Mutational analysis of a minibinder against a GGDEF domain-containing protein

The target is a GGDEF domain-containing protein from an Actinomycetes bacterium.

Target sequence: MAANETNQNNEPPSAGRVALLSAPALRERLQEEINRAGRHGTPLSCLLVTVGNLEALARDHGEELSEQTLAYVGAALRPQLRGFDRVGRPSESELLILLPGADGPRGEIVARRALERLRTIKVEADGERRPLEISVGLATWRSELSDEDLLRQARVAARPTHSNALPSLAAASPPALGRPGPS

Starting binder sequence: NEFLDELKEQFDEAAEKGNIKAMLIYLPFFRNELEELEEEGDEDAEKYKKIFEELYEKYQEFKKNQ

Co-folded model of the target and the binder:
């Protein structure tokens, strides 16, 4: 008998000082969510957010700016996420957002809102405000995919030149008529 | 607005420690969130606009004393 789901971390992450999941913790949580989705037949999606100019910001203005910019991006997205959505940092310039229970169409809605919100973000360097170079990639889990596969697919989708580079422009939801299948 | 309040808190902590670089990090973030509030027509936007001007002036004073 599965444990009762009364573990209620309904609180949003702390604003301003969002504690992003570390890469190992994120990997652990992603595996847990994959196992849960497979056991219950529920959907799972993730979004990868990349900040293309973050490495340059760190080099030119210090790692603190780079680190706080990524934390700020995570905090800015939090109001658009549910309490059981999770945000982690798989690398120095990426955020991965886990969306348990989200199928492709739902993931696309979240991805589009995320992109709209993040496009407005400016950082200030050398007295000039400039936009962040944001890309968002959506990947929806299917039963044959490992955690590594899912992350890889999200990374490919986040690339600006990929045909699925804009999650809002991603191909229509897979025609998953009740069957998990190879794609 | 809790997000703006926390950004101000982070700015003030940086100022208390004399960390001018950190003050500059949070100031644009505060401005971003203020601009969102203004675009939504939130009635608290005027309050936070005055706060932003105070933070900006404080940063300029710290920068001048470098």
């Amino acid at each position: 008998m599965a444990a009762n789901e009364t573990n209620q971390n309904n609180e949003p992450p702390s604003a301003g000082r969002v504690a992003l999941l570390s890469a190992p913790a994120l990997r652990e949580r992603l595996q847990e969510e994959i196992n849960r989705a497979g056991r219950h037949g529920t959907p799972l999606s993730c979004l990868l957010v990349t900040v293309g100019n973050l490495e340059a910001l760190a080099r030119d203005h210090g790692e603190e700016l780079s680190e706080q910019t990524l934390a700020y991006v995570g905090a800015a997205l939090r109001p658009q996420l549910r309490g059981f959505d999770r945000v982690g940092r798989p690398s120095e310039s990426e955020l991965l957002i886990l969306l348990p229970g989200a199928d492709g169409p739902r993931g696309e809605i979240v991805a589009r809102r995320a992109l709209e919100r993040l496009r407005t973000i400016k950082v200030e360097a050398d007295g000039e405000r400039r936009p962040l170079e944001i890309s968002v990639g959506l990947a929806t889990w299917r039963s044959e995919l490992s955690d590594e596969d899912l992350l890889r697919q999200a990374r490919v989708a986040a690339r600006p030149t990929h045909s699925n580079a804009l999650p809002s422009l991603a191909a229509a939801s897979p025609p998953a008529l009740g069957r998990p299948g190879p794609s | 607005n809790e997000f703006l309040d926390e950004l101000k808190e982070q700015f003030d902590e940086a100022a208390e420690k004399g960390n001018i670089k950190a003050m500059l990090i949070y100031l644009p973030f505060f401005r971003n969130e203020l601009e969102e509030l203004e675009e939504e027509g939130d009635e608290d936007a005027e309050k936070y606009k005055k706060i932003f001007e105070e933070l900006y002036e404080k940063y300029q004073e710290f920068k001048k004393n470098q």

All structures and binding effects described here are computed predictions, not measurements.

1. For the binder carrying Y59R, predicted association with the target is favored over the starting design. Y59, on the binder's third helix, has no stable target contact, whereas arginine forms a salt bridge with E124 on a target strand. This new charge pair probably explains the gain, and the variant becomes the current lead.

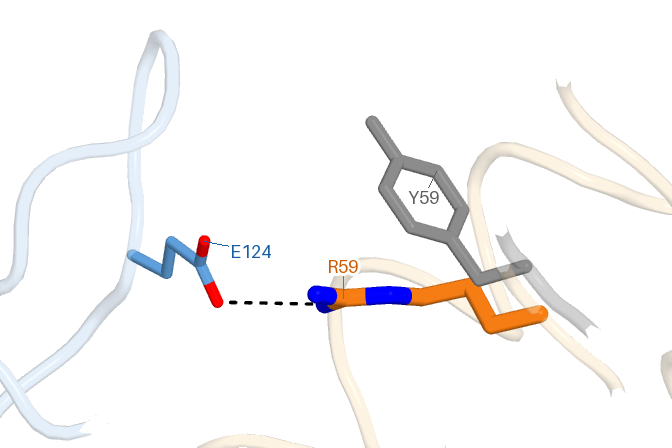
Y59R beside target E124, with the old side chain gray, the new one orange and target residues blue. Dashes in these pictures mark polar contacts in a single prediction; the text counts only contacts that most of the models share.

2. Modelling of A22R indicates improved binding. Alanine, on the second helix, only grazes E64 of a target helix. Arginine is long enough to lie against it and form a salt bridge, which apparently outweighs a lost contact between binder E6 and target R17. The mutation is kept.

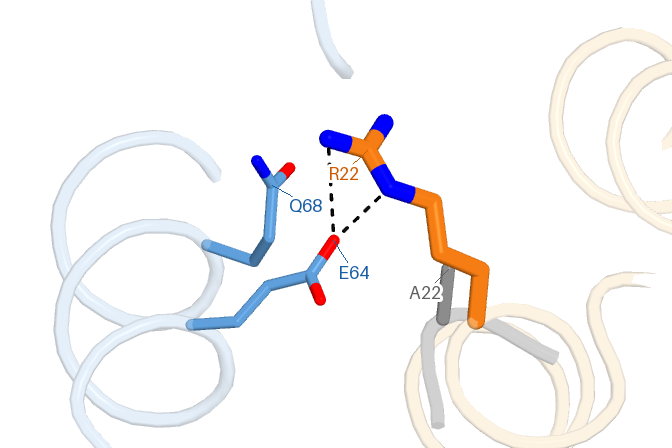
A22R with target E64 and Q68.

3. The P28K variant's predicted affinity is lower than that of the current lead. Lysine retains this second-helix position's contact with target E124 and adds a salt bridge, but the binder shifts. Although new contacts form elsewhere, binder I25, R31 and E36 lose theirs with target Q68, R129 and T120, respectively. The charge pair seems not to repay this rearrangement, and proline stays.

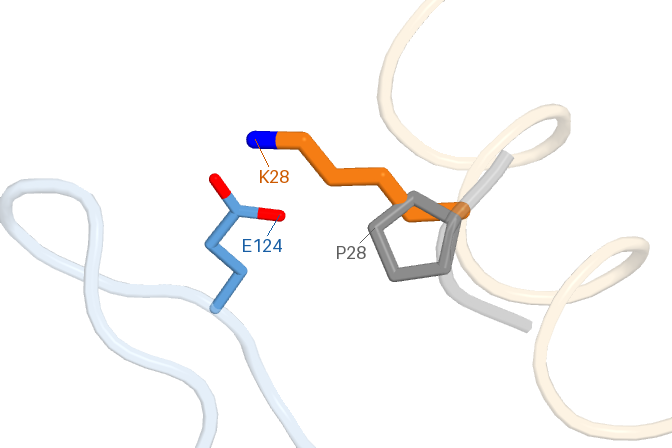
P28K with target E124.

4. With R22A, Y26R, F29Y and E33M, all on the second helix, predicted association is strongly disfavored relative to the current lead. R26 takes over the salt bridge to target E64 but loses the tyrosine's hydrogen bond to target Q68. Y29 adds a hydrogen bond to target T69, while M33 gives up both a hydrogen bond to target Y72 and a salt bridge to target R117. The binder also shifts. The loss cannot be assigned to one mutation, and none is kept.

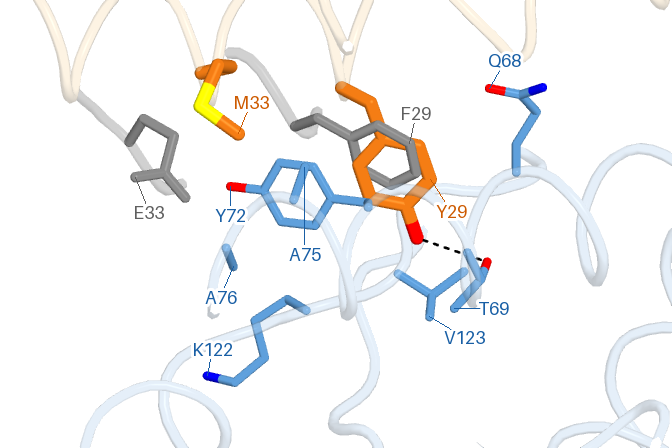
F29Y and E33M among target Q68, T69, Y72, A75, A76, K122 and V123.

5. The model reports essentially unaltered binding for E35D. The shorter aspartate, on the second helix, loses the glutamate's salt bridge to R129 on a target strand. That bridge thus appears dispensable, at least while the negative charge remains. The current lead retains E35.

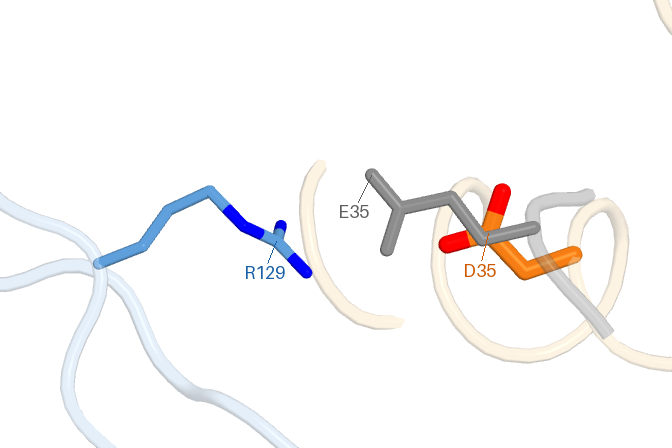
E35D with target R129.

6. The variant combining L7V, R22Y, P28R and N32V has a far lower predicted affinity than the current lead. No reliable complex emerges, so only the former contacts can be interpreted. Tyrosine cannot reproduce the salt bridge to target E64, and valine cannot supply the hydrogen bonds from N32 to target Y72, R129 and the K122 backbone. Either loss could contribute, and the set is discarded.

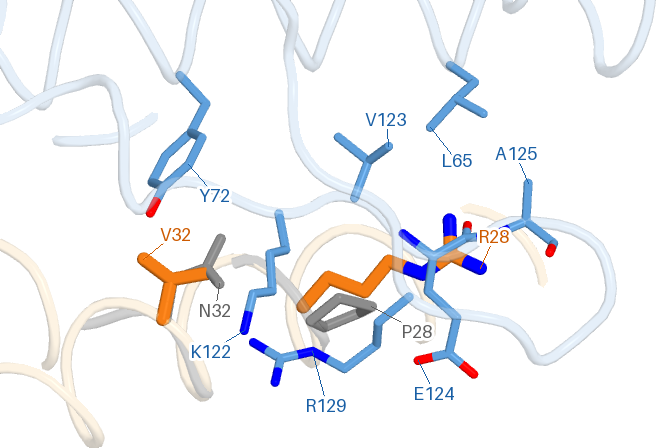
N32V and P28R, overlaid on the earlier design's pose, near target Y72, K122, E124 and R129.

7. For the binder carrying E6L, Y26F, P28V and E36Y, predicted association is favored over the current lead. On the first helix, position 6 moves from target S14 to G16 and R17 in the same loop. F26 loses the hydrogen bond to target Q68 but still rests against it and also reaches target A15. V28 touches target V123 as well as E124, and Y36 stays against target R117 while losing a hydrogen bond to target T120. Binder F3 and Q10 also gain contacts with the S14–R17 loop. Broader nonpolar packing plausibly compensates for the lost hydrogen bonds, although no single mutation can be credited. All four are carried forward.

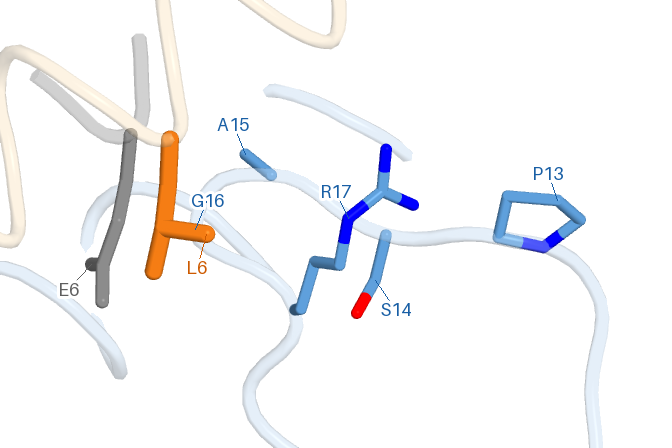
E6L beside the target segment from P13 to R17.

8. Modelling of E9D, R22Y, E35R and Y36W indicates severely impaired binding, with no dependable placement of the binder. In the current lead, E9, R22 and E35 form salt bridges with target R17, E64 and R129, respectively. The mutations shorten the first side chain, neutralize the second and reverse the charge of the third, while adding bulk beside target R117. These effects cannot be separated, and the lead stands.

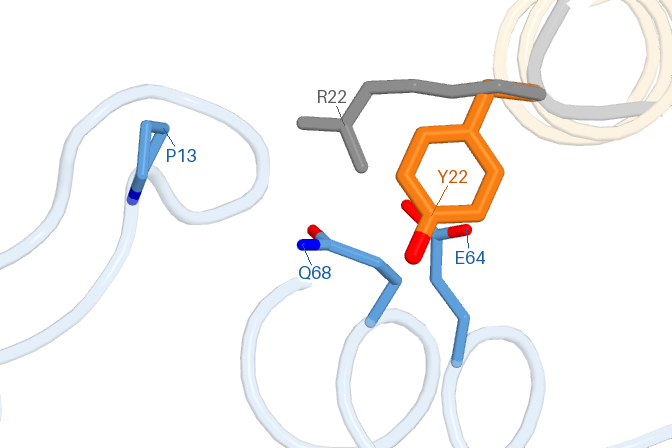
R22Y, overlaid on the earlier design's pose, with target P13, E64 and Q68.

9. The R31P variant's predicted affinity is far below that of the current lead. R31 lies against target R129 despite their like charges, so replacing it might seem helpful, yet the complex becomes too uncertain to interpret. Proline lacks a backbone amide hydrogen and probably distorts the second helix amid its binding residues. R31 is retained.

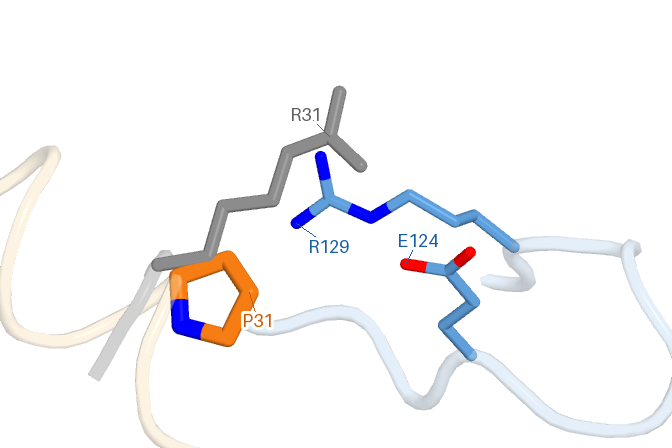
R31P with target E124 and R129.

10. With R22K, L24Q, F26N and E35R, predicted association is strongly disfavored, and no arrangement is well defined. Lysine preserves the charge facing target E64, and L24 had little target contact. Asparagine, however, removes the ring that lay against target A15 and Q68, and R35 would bring a positive charge toward target R129. These are plausible but unseparated causes, and the current lead is unchanged.

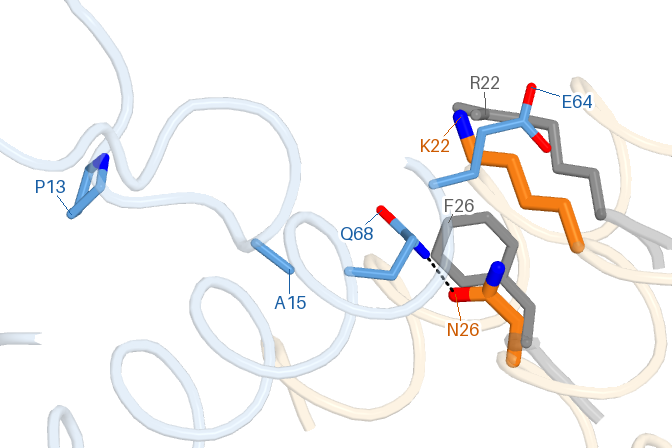
R22K and F26N with target P13, A15, E64 and Q68.

11. The model reports greatly impaired binding for L7T. Leucine, on the first helix, only brushes target G16, and threonine makes no lasting contact. Elsewhere, binder F3 loses target A76 and binder E33 loses its packing against target Y72, while binder K21 gains a hydrogen bond to the target H61 backbone. The direct contact hardly explains so large an effect; leucine may instead help position the binder's helices. L7 stays.

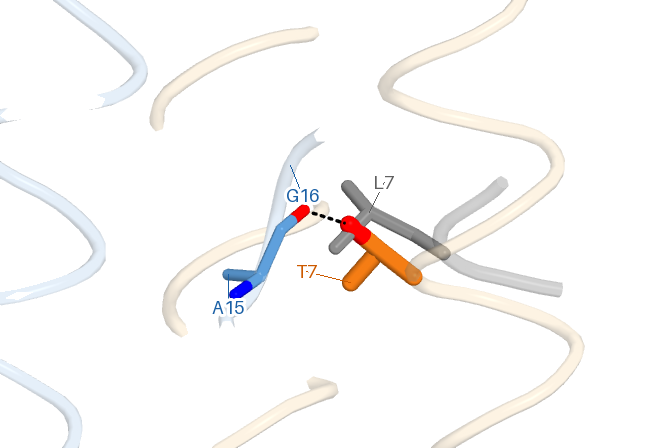
L7T with target A15 and G16.

12. The E53K variant's predicted affinity is about the same as the current lead's. Neither residue at this third-helix position engages the target, which probably explains why charge reversal is tolerated. An added contact between binder N32 and target Y72 brings no evident benefit, and the mutation is not adopted.

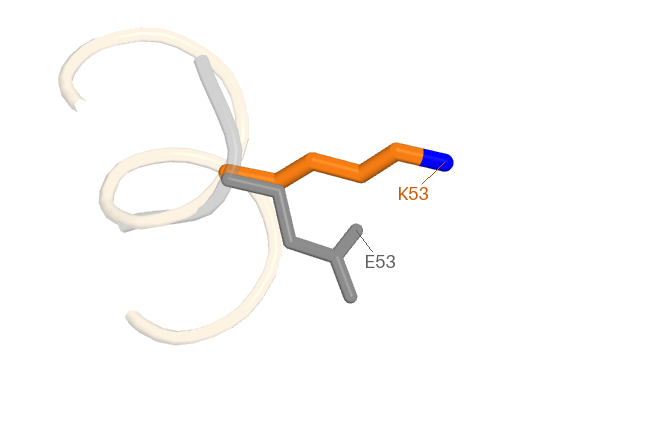
E53K, with no target residue close enough to draw.

13. For the binder carrying L55M, predicted association is on par with the current lead. This exchange of similarly sized hydrophobic residues on the third helix neither makes nor breaks a target contact. Leucine remains.

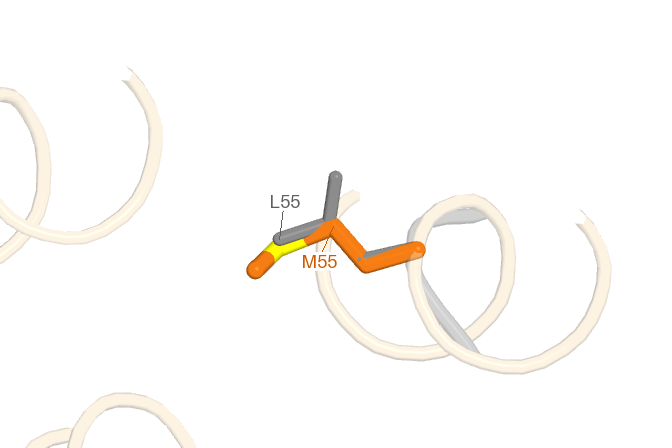
L55M, with no target residue near enough to show.

14. Modelling of E9D, R22M, I25E and N32Q indicates severely impaired binding, and yields no trustworthy complex. I25 had rested against target E64, L65 and Q68, where glutamate would put a like charge near E64 just as methionine removes the salt bridge to it. The altered lengths at positions 9 and 32 could also disturb polar contacts. Individual responsibility is unresolved, and all four are dropped.

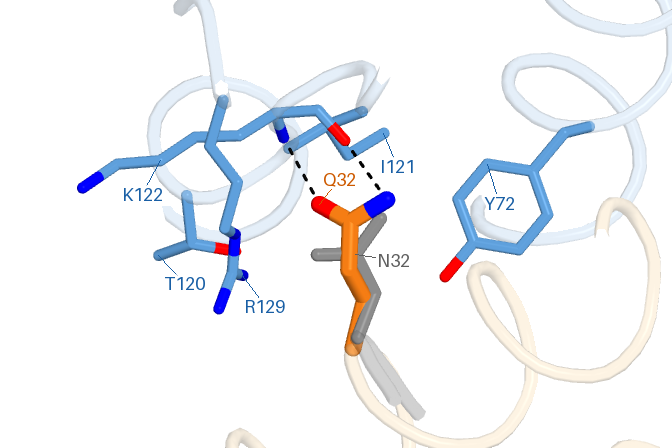
N32Q among target Y72, T120, I121, K122 and R129.

15. The variant combining E9T, L24F, E33L and E35K has a far lower predicted affinity than the current lead, and its position on the target is uncertain. It removes three glutamates that paired with target R17, R117 and R129, along with the hydrogen bond from E33 to target Y72. Lost charge complementarity is a reasonable inference, though the bulkier F24 may also contribute. The lead is retained.

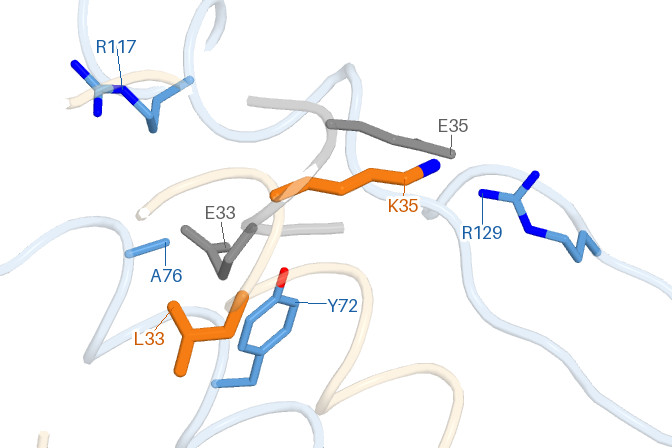
E33L and E35K with target Y72, A76, R117 and R129.

16. With F62L, predicted association is comparable to that of the current lead. Neither side chain reaches the target from the third helix, and a lost contact between binder L6 and target R17 has little apparent cost. F62 is kept.

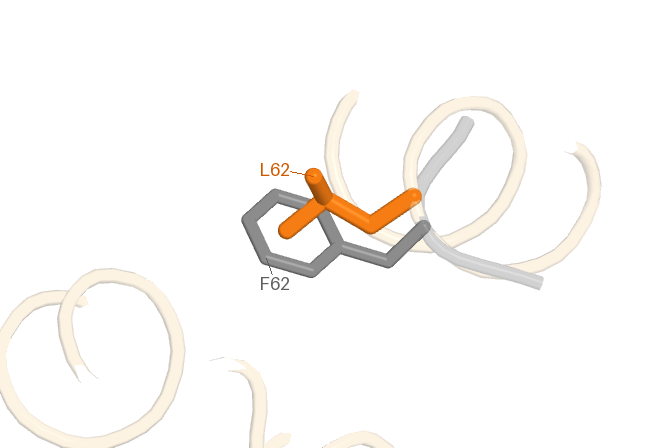
F62L, with no target residue within drawing range.

17. The model reports greatly impaired binding for L6F, E9P, F29Y and N32H, without settling on a credible complex. Proline removes the salt bridge to target R17 and may disrupt the first helix. The other mutations enlarge side chains already fitted against the target: L6 at G16 and R17, F29 at A15, Q68, T69 and Y72, and N32 within its hydrogen-bond network. No cause is isolated, and none of the four is adopted.

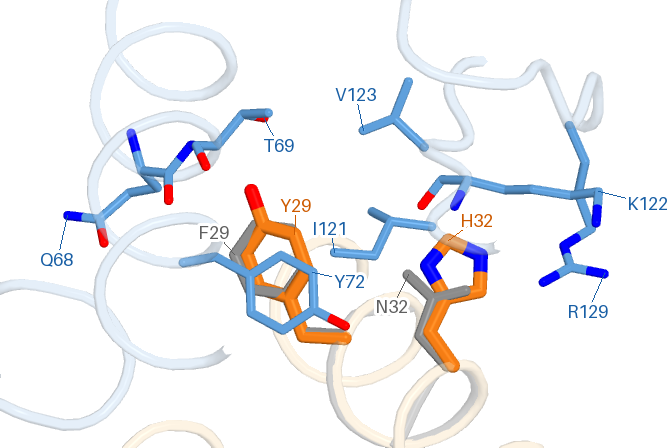
F29Y and N32H, overlaid on the earlier design's pose, near target Q68, T69, Y72, K122 and R129.

18. The E35L variant's predicted affinity is far below that of the current lead. The salt bridge to target R129 disappears, and binder F3, L6 and Q10 lose contacts with target G16 or S14. Since aspartate lost the same bridge at little cost in step 5, albeit in an earlier lead, the bridge alone is an unlikely explanation. Negative charge or polarity here may matter more. E35 is retained.

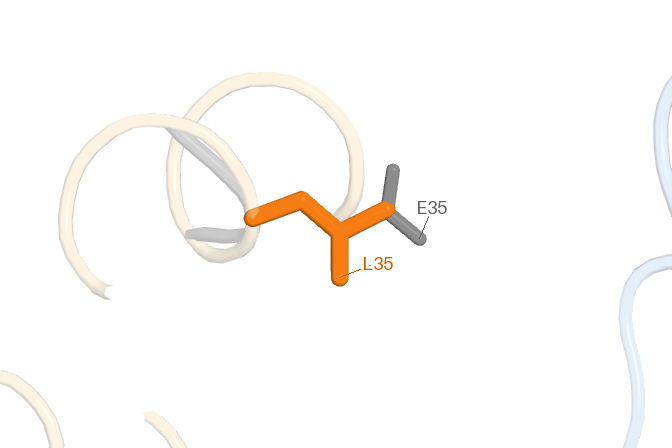
E35L, with the old binder overlaid on the new pose and no target residue close enough to draw.

The best design is that of step 7, carrying E6L, A22R, Y26F, P28V, E36Y and Y59R. Its interface is modelled with confidence, and it is predicted to bind far better than the starting design.

Final binder sequence: NEFLDLLKEQFDEAAEKGNIKRMLIFLVFFRNELEYLEEEGDEDAEKYKKIFEELYEKRQEFKKNQ

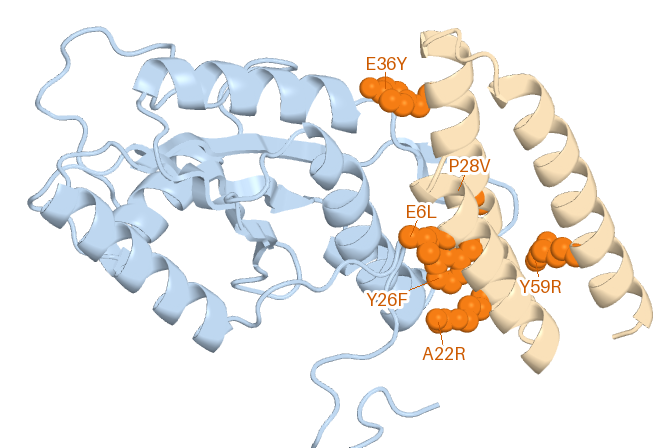
The final complex, with the target pale blue, the binder pale orange and side chains that differ from the start as orange spheres.

The predictions favor a binder whose second helix lays hydrophobic I25, F26 and F29 against the target's E64–Y72 helix, with compact V28 against target V123 and E124 and aromatic Y36 against target R117. On the first helix, F3 covers target Y72, A75 and A76, while L6 and polar Q10 engage the S14–R17 loop. Binder N32 and E33 supply hydrogen bonds around target Y72. Several of these preferences rest only on contacts or grouped mutations.

The favored charges complement the target: arginine at 22 for target E64, and acidic residues at 9 and 13 for target R17, at 33 for target R117 and at 35 near target R129. Arginine at 59 also improves predicted binding, although its bridge to target E124 is not among the final design's stable contacts. The mutations tried at 53, 55 and 62 matter little. The predictions argue against lysine at 28, proline at 31, threonine at 7 and leucine at 35, and suggest caution with any combination that strips several polar contacts at once.